A tryptophan set in a strand, between a leucine and an asparagine, was the most distinctive residue of this site on the target, an (S)-ureidoglycine aminohydrolase cupin domain-containing protein from Gammaproteobacteria. The binder was an antibody Fv. None of its variants was made or assayed, so all structures and binding effects are predictions.

Target sequence: MAPERCLRGQPEQTLWNQFQDSTKQMLSGIWECTEGKWNADYSSKNEFCHILAGKVVLTDEAGGASTFSVGDSFVIPAGFVGTWEVLEPVRKLYVIVTPN

Starting Fv, numbered sequentially along each chain: VH: QVQLVESGGGVVRPGRSLRLSCAASGFTSDGVEMNWVRQAPGKGLEWVAYILELLEFEYYRDSVKGRFTISRDDSKNTLYLQMNSLRTEDTAVYYCARDDDSSASDYPYSNSLAVWGLGTTVTVSS VL: DIVMTQSPLSLSVTPGEPASISCRSSQSLVLSNGNYYLDWYLQKPGHSPQLLIYLASNRHSGVPDRFSGSGSGTEYTLKISRVEAEDVGVYYCMQNLQPRLTFGQGTKLEIK

Here is the predicted structure of the unmutated complex.
């Protein structure tokens, strides 16, 4: 995690990127992260998330906060700007798609 | 046809900086997972850094963490390695490497280094 | 880090004879999809490395069928059924189960 993006803690990521389609616009895999908070910018991607373990909060620039935990699925749309916060070490299934 | 070309190597004293570039051409798809691998004179291959920009994921070998930064330009045609606070043990030929265009159609996928550059030499000596 | 250990570190072979190189990992390289994340590379003298085998047993495009890979779990083998003069160089195994890639020490293959 780039230090300038971190707002709290020292979150450490682990990644298993398991799939890319032939155009390389769609990626899928497993991601893990330890407790922390950072700035997130989704200007160039859409992301589907399914939480396999842990707890996270996404907060937009208007202060709207959403909490997700085990079994939750959600989409972070292109244009989202805000924060990711990991409250309990998280494991998620992701699918990322870049808009053309 | 497909090609990776490294540049930016040179001879520098310890504590100095260098920026390596890797220019990609001839590919029909962008490299998604990009790597720097180095080889010290007479030694084996040693992975240095990895980037998957779409996940904002960069990863470094411990001995270079905090000193080296991997990045890409906006066009995705050029990969960089910014090397700060260079040490004599960083002396090596530096390669960039990625998958080929056909690997994305193969299932299952792996981060296999099908395409390598010719390398650029970094020498750190006093 | 996943430590990769190759054996032997040096191999001298008569042309036309078989060769075998072993690679052991400090932990299993299997992912839940049933695949083994182990590649083999050849670096010919004065050249960049080239991919030979990916996912333990698949030959990369253009690699002669005298090269074969096998193995599972923590133990993997590269075999050359009949060594040719062009096969001279250093062979590396590499794990790519994790983004932190690790290579074996290398096995130098020479012709007697």
């Amino acid at each position: 995690m780039a230090p300038e993006r971190c707002l709290r803690g020292q979150p450490e990521q682990t990644l298993w990127n398991q799939f890319q389609d032939s155009t390389k616009q769609m990626l899928s895999g497993i991601w893990e992260c330890t407790e922390g908070k950072w700035n997130a910018d989704y200007s160039s991607k859409n992301e589907f998330c399914h939480i396999l373990a842990g707890k996270v909060v996404l907060t937009d620039e208007a202060g709207g906060a959403s909490t997700f935990s085990v079994g939750d699925s959600f989409v972070i749309p292109a244009g989202f700007v805000g924060t990711w916060e990991v409250l309990e070490p998280v494991r998620k299934l992701y699918v990322i798609v870049t808009p053309n | 046809q497909v090609q990776l070309v490294e540049s930016g190597g040179g001879v520098v004293r310890p504590g100095r900086s260098l920026r390596l570039s890797c220019a990609a051409s001839g590919f029909t798809s962008d490299g998604v997972e990009m790597n720097w691998v180095r080889q010290a004179p007479g030694k084996g291959l040693e992975w240095v850094a990895y980037i998957l920009e779409l996940l904002e994921f960069e990863y470094y070998r411990d001995s270079v963490k905090g000193r080296f930064t991997i990045s890409r330009d906006d066009s995705k045609n050029t990969l960089y390695l910014q090397m700060n606070s260079l040490r004599t043990e960083d002396t090596a030929v530096y390669y960039c490497a990625r998958d080929d265009d056909s690997s994305a159609s193969d299932y299952p996928y792996s981060n296999s280094l099908a395409v390598w550059g010719l390398g650029t030499t970094v020498t750190v000596s006093s | 880090d996943i430590v990769m250990t190759q054996s032997p570190l040096s191999l001298s072979v008569t042309p036309g004879e078989p060769a075998s190189i072993s690679c052991r990992s400090s932990q299993s390289l299997v992912l839940s999809n049933g695949n083994y994340y182990l590649d083999w590379y050849l670096q010919k003298p004065g050249h960049s490395p080239q991919l030979l085998i990916y996912l333990a047993s698949n030959r990369h495009s253009g690699v002669p069928d005298r090269f074969s890979g096998s193995g599972s779990g923590t133990e993997y083998t590269l075999k050359i059924s009949r060594v040719e003069a062009e096969d001279v160089g250093v062979y590396y195994c590499m794990q790519n189960l994790q983004p932190r890639l690790t290579f074996g020490q290398g096995t130098k293959l020479e012709i007697k």

In the starting model, heavy-chain CDR-H2 laid Leu52, Leu54, Leu55 and Phe57 across a patch that included target Leu15, Leu27 and Ile96, while its Glu56 paired with target Arg5. Heavy-chain Tyr109 met target Gln18 and Gln20, and CDR-H1 lay against target Lys24. Each mutant was compared with the parent, the best design at that point.

Heavy-chain D100Y left predicted binding essentially unchanged. This CDR-H3 position only grazed target Lys24 as either aspartate or tyrosine, and the loss of a contact between heavy-chain Ser29 and that lysine had no evident cost. The mutation was not kept.

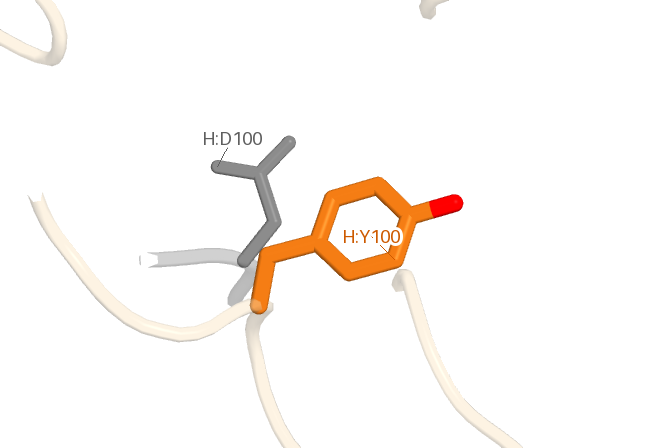
Heavy-chain D100Y, old side chain in gray and new in orange, with no target residues (blue in other close-ups) near enough to be drawn. Only one of the repeated predictions is pictured each time, with dashes for its possible hydrogen bonds; some don't hold up in repeat predictions, and the text doesn't count them.

The heavy-chain A104D mutant ranked level with the parent and was set aside. The CDR-H3 alanine had rested on target Ser22, which the aspartate scarcely reached, and the added charge found no partner.

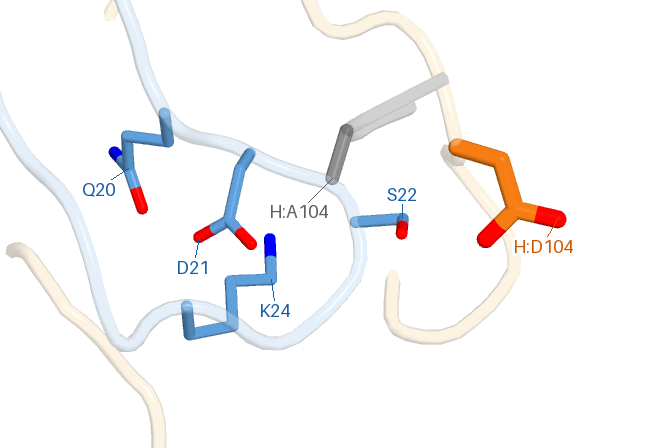
Heavy-chain A104D beside target Gln20, Asp21, Ser22 and Lys24.

With heavy-chain D30N, in CDR-H1, computed binding held steady. Both side chains merely brushed target Lys24. Heavy-chain Asp106 gained contacts with target Phe19, Asp21 and Ser22 without apparent benefit, and the parent stood.

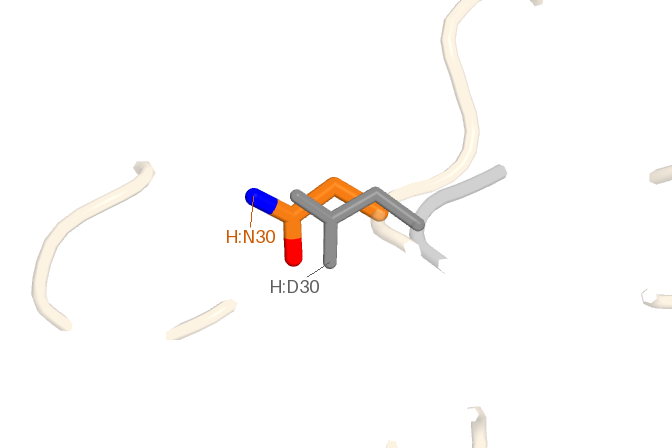
Heavy-chain D30N, with no target residue close enough to show.

Heavy-chain D30S also made no appreciable difference to predicted affinity and was dropped. Serine remained at the fringe of target Lys24, suggesting that the charge at this position mattered little.

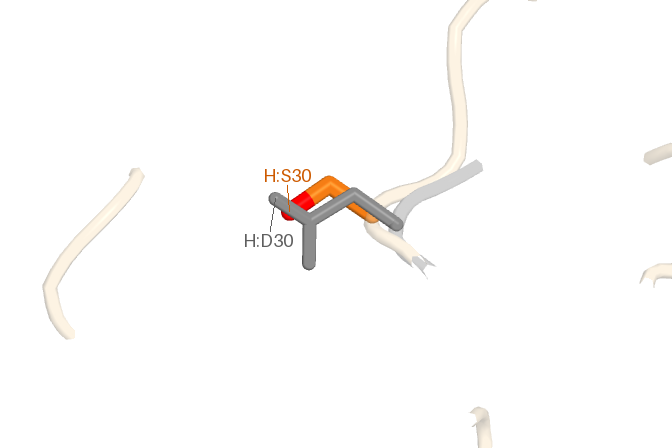
Heavy-chain D30S, with no target residue within drawing range.

Predicted affinity increased with heavy-chain F57L, which became the parent. In CDR-H2, the phenylalanine had covered target Gln13, Thr14 and Leu15, whereas leucine touched only Gln13 and Leu15. Heavy-chain Tyr59 gained a hydrogen bond to the backbone of target Gln13, although heavy-chain Leu52 left target Asn17. A smaller aliphatic side chain may have let the loop settle more favorably against the strand.

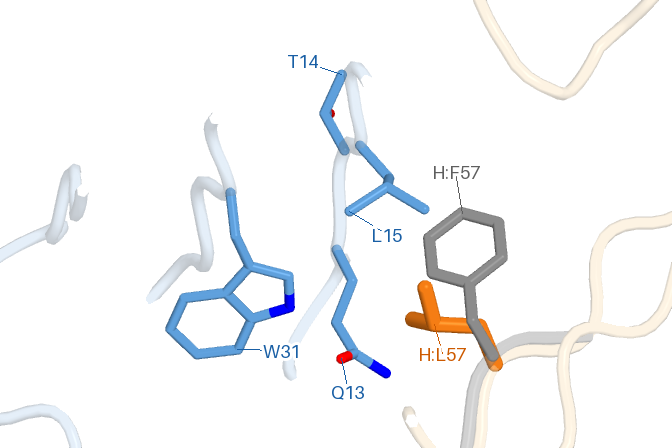
Heavy-chain F57L with target Gln13, Thr14, Leu15 and Trp31.

Heavy-chain E56D improved predicted binding and was carried forward. Glutamate had held target Arg5 through packing, a salt bridge and a backbone hydrogen bond. Aspartate gave up that hydrogen bond but kept the rest, and it added packing and a backbone-to-backbone hydrogen bond with target Met1. Carrying the same charge on a shorter side chain probably drew CDR-H2 toward the target's amino terminus.

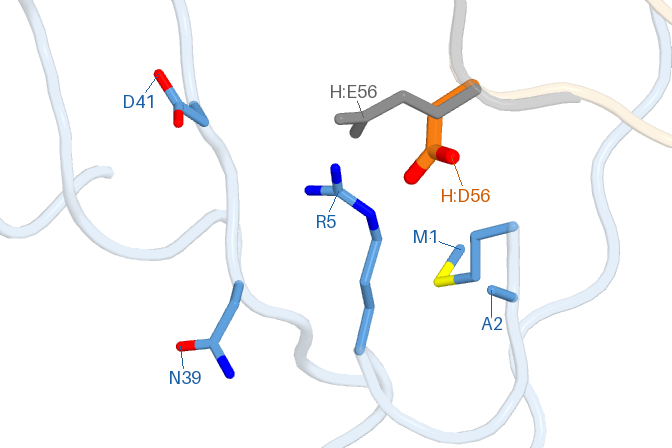
Heavy-chain E56D with target Met1, Ala2, Arg5, Asn39 and Asp41.

A mutant combining heavy-chain L54Y, L57R and Y59L with light-chain Q98Y ranked far lower and was discarded. In the parent, heavy-chain Leu54 had contacted target Lys45 and Thr98, heavy-chain Leu57 and Tyr59 had both met target Gln13, and light-chain Gln98 had leaned on target Trp16. The mutant could not be placed reliably on the target, so its contacts offered no explanation.

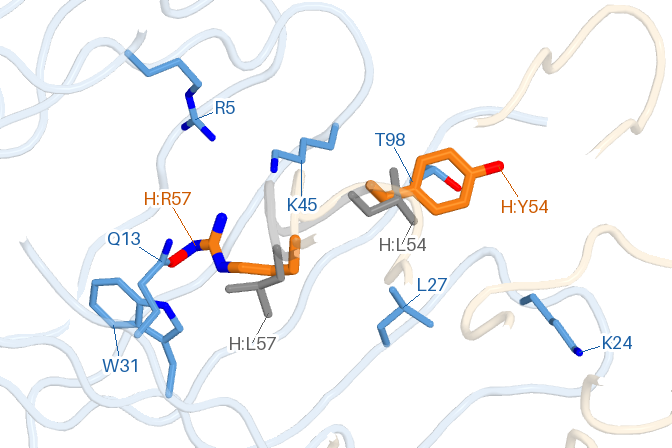
Heavy-chain L54Y and L57R among target Arg5, Gln13, Leu27, Trp31, Lys45 and Thr98.

Predicted binding was about the same after light-chain L31Q, in CDR-L1. Glutamine preserved the leucine's packing against target Trp16 and Gln18 and added a hydrogen bond to the latter. Heavy-chain Tyr109, however, lost its packing on target Gln18, perhaps offsetting the gains here and elsewhere. Leucine was retained.

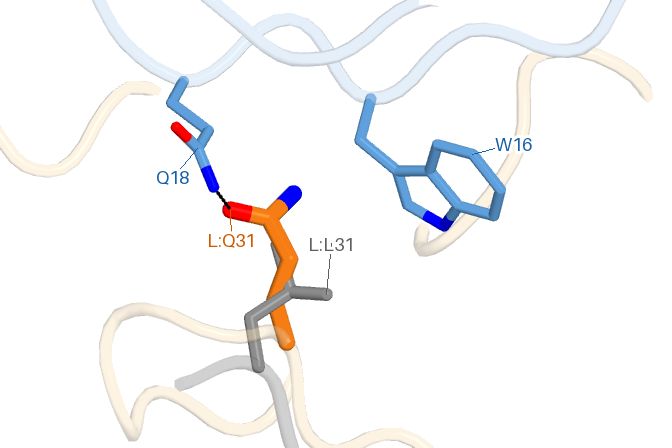
Light-chain L31Q next to target Trp16 and Gln18.

Computed binding went down sharply with heavy-chain L55E, which was rejected. The CDR-H2 leucine had nestled among target Leu15, Tyr94 and Ile96. Glutamate kept only Ile96 of these and formed salt bridges with target Lys45 and Lys92, but it also approached the like charge of target Glu47. Heavy-chain Asp56 meanwhile lost its hold on target Met1. The new ion pairs apparently could not repay the lost packing and the repulsion.

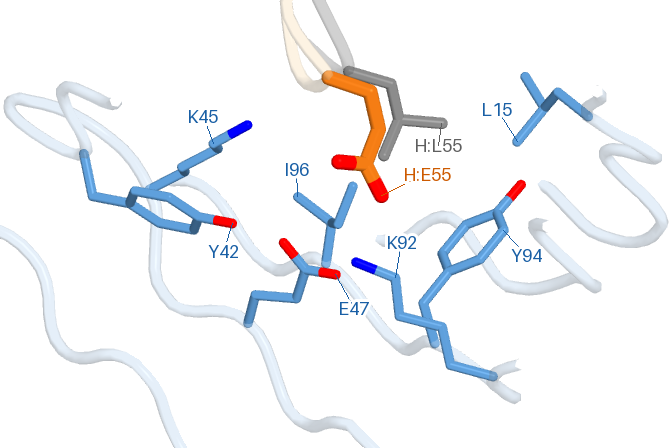
Heavy-chain L55E among target Leu15, Lys45, Glu47, Lys92, Tyr94 and Ile96.

Light-chain Q98P ranked alongside the parent and was not adopted. Proline at this CDR-L3 position gave up the glutamine's contact with target Trp16 and only skimmed target Leu15, while the backbone of heavy-chain Asp56 gained a hydrogen bond to target Gln13. The glutamine thus appeared dispensable.

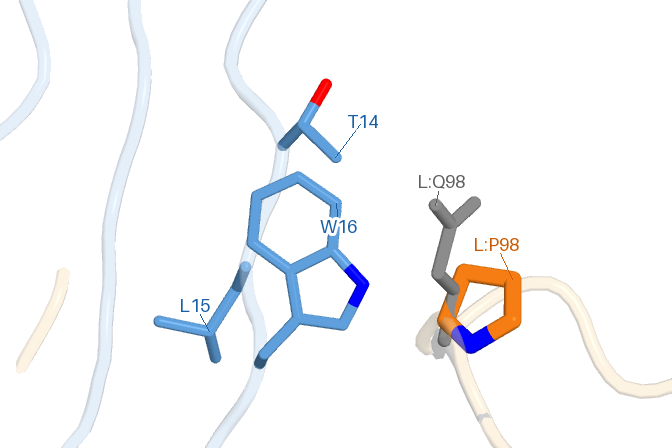
Light-chain Q98P beside target Thr14, Leu15 and Trp16.

On its own, heavy-chain L54Y greatly reduced predicted binding and was not kept. Tyrosine maintained the backbone hydrogen bond to target Lys45 and the packing on Thr98, and even reached target Leu27, but heavy-chain Asp56 again parted from target Met1. The bulkier ring may have displaced CDR-H2. This mutation could by itself have accounted for the poor showing of the earlier combination, though the other three were never examined singly.

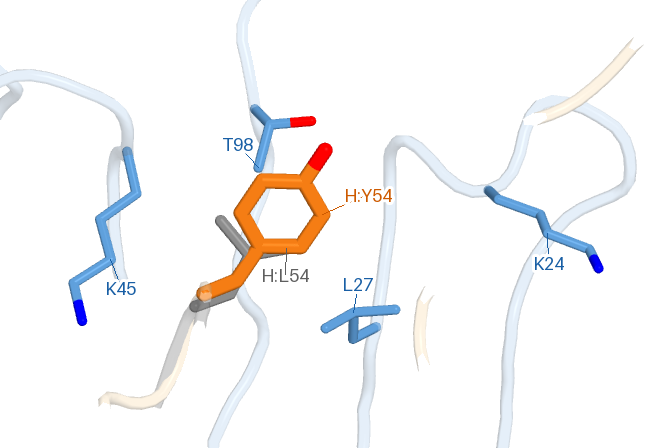
Heavy-chain L54Y with target Lys24, Leu27, Lys45 and Thr98.

Heavy-chain L55Y decreased predicted affinity, so leucine stayed. Tyrosine kept all of the leucine's partners, added target Trp31 and Glu47, and hydrogen-bonded to target Glu47 and Lys92. These richer contacts did not explain the decline, although crowding or the cost of burying polar groups might have contributed.

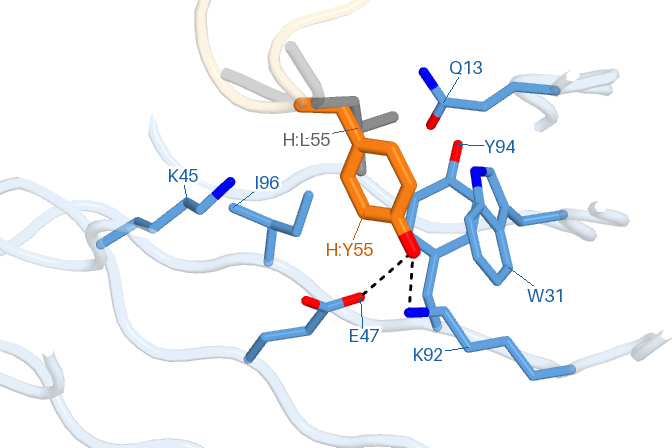
Heavy-chain L55Y among target Trp31, Glu47, Lys92, Tyr94 and Ile96.

When heavy-chain G31N, L57I and Y109F were combined with light-chain Q98P, computed binding went up, and all four passed into the parent. In CDR-H1, where glycine had made no lasting contact, Asn31 lay against target Lys24 and Leu27 and hydrogen-bonded to the lysine's backbone. Heavy-chain Ile57 and Phe109 reproduced their predecessors' contacts, implying that the tyrosine hydroxyl was not needed along target Asn17 to Gln20. Light-chain Pro98 now rested on target Thr14, Leu15 and Trp16.

Elsewhere, CDR-H2 gained hydrogen bonds to target Ala2 and Gln13, while heavy-chain Ser29, Val32 and Glu33 lost contacts. No single mutation could be credited, particularly as Q98P alone had been neutral.

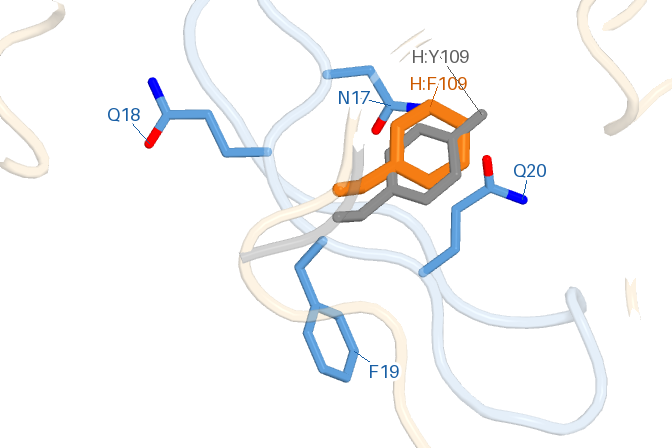
Heavy-chain Y109F along target Asn17, Gln18, Phe19 and Gln20.

The heavy-chain N31L mutant ranked lower than this parent, and asparagine was retained. Leucine still touched target Lys24 but lost both the hydrogen bond to its backbone and the contact with target Leu27. Heavy-chain Leu54 also left that leucine, and heavy-chain Leu55 lost its backbone hydrogen bond to target Gln13. An amide able to bond to the target's main chain seemed to suit this spot better than a hydrocarbon of similar size.

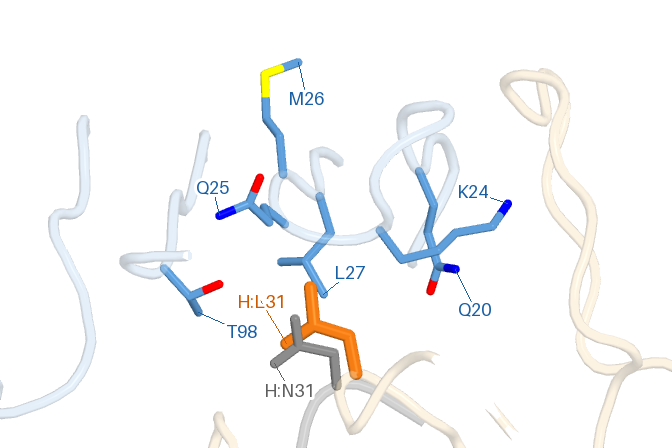
Heavy-chain N31L with target Gln20, Lys24, Gln25, Met26 and Leu27.

Together, heavy-chain I57L, S103N, D106I and F109Y caused a large decrease in predicted affinity and were rejected. Positions 57 and 109 reverted to earlier residues with the same contacts, and position 103 had no stable partner before or after. Heavy-chain Asp106, however, had packed against target Gln20 and shared a backbone-to-backbone hydrogen bond with it, and isoleucine did neither. Heavy-chain Tyr59 also lost its hydrogen bond to target Gln13. Release of this part of CDR-H3 was a plausible cause, but D106I was never isolated.

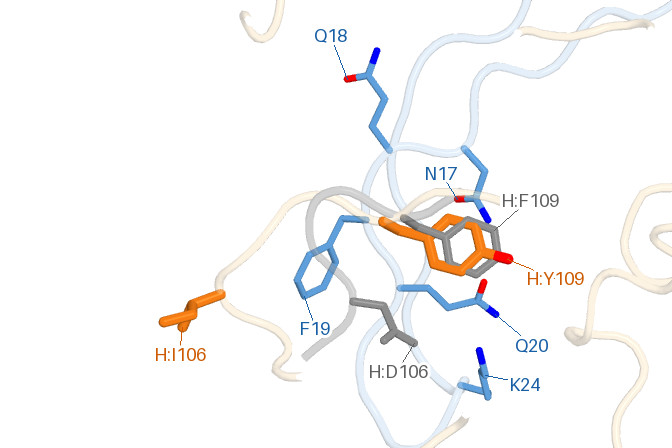
Heavy-chain F109Y and D106I with target Asn17, Gln18, Phe19, Gln20 and Lys24.

The best design overall carried heavy-chain G31N, E56D, F57I and Y109F with light-chain Q98P. It ranked far higher than the starting Fv, and its interface was modelled with confidence.

Final Fv: VH: QVQLVESGGGVVRPGRSLRLSCAASGFTSDNVEMNWVRQAPGKGLEWVAYILELLDIEYYRDSVKGRFTISRDDSKNTLYLQMNSLRTEDTAVYYCARDDDSSASDYPFSNSLAVWGLGTTVTVSS VL: DIVMTQSPLSLSVTPGEPASISCRSSQSLVLSNGNYYLDWYLQKPGHSPQLLIYLASNRHSGVPDRFSGSGSGTEYTLKISRVEAEDVGVYYCMQNLPPRLTFGQGTKLEIK

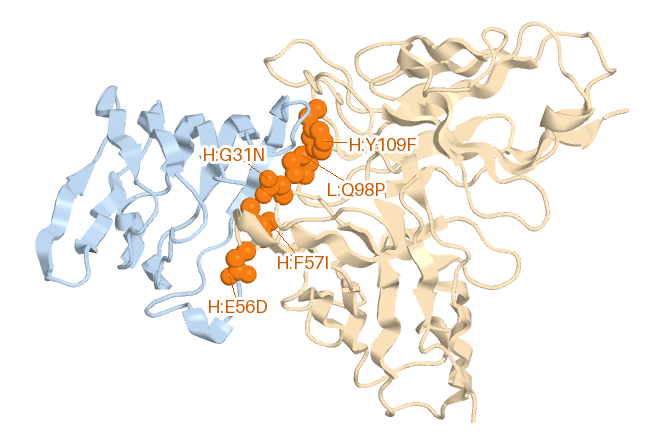
The final complex, with the target in pale blue, the binder in pale orange and side chains that differ from the start as orange spheres.

Taken together, the predictions favored an interface centered on heavy-chain CDR-H2. They preferred leucine at position 54, beside target Leu27 and Thr98, leucine at 55, against target Leu15 and Ile96, and a short acidic side chain at 56, engaging target Arg5 and Met1. Position 57 was best served by a compact aliphatic residue, with neighboring Tyr59 bonding to the target's backbone. Outside that loop, heavy-chain Asn31 was preferred to leucine near target Lys24. On less direct evidence, the models also favored heavy-chain Asp106 and an aromatic residue at heavy-chain 109, whose backbones paired with target Gln20 and Gln18. Heavy-chain positions 30, 100 and 104 and light-chain positions 31 and 98 tolerated the single mutations tried. The changes to avoid were tyrosine at heavy-chain 54 or 55 and glutamate at 55, each of which made new contacts yet reduced predicted binding.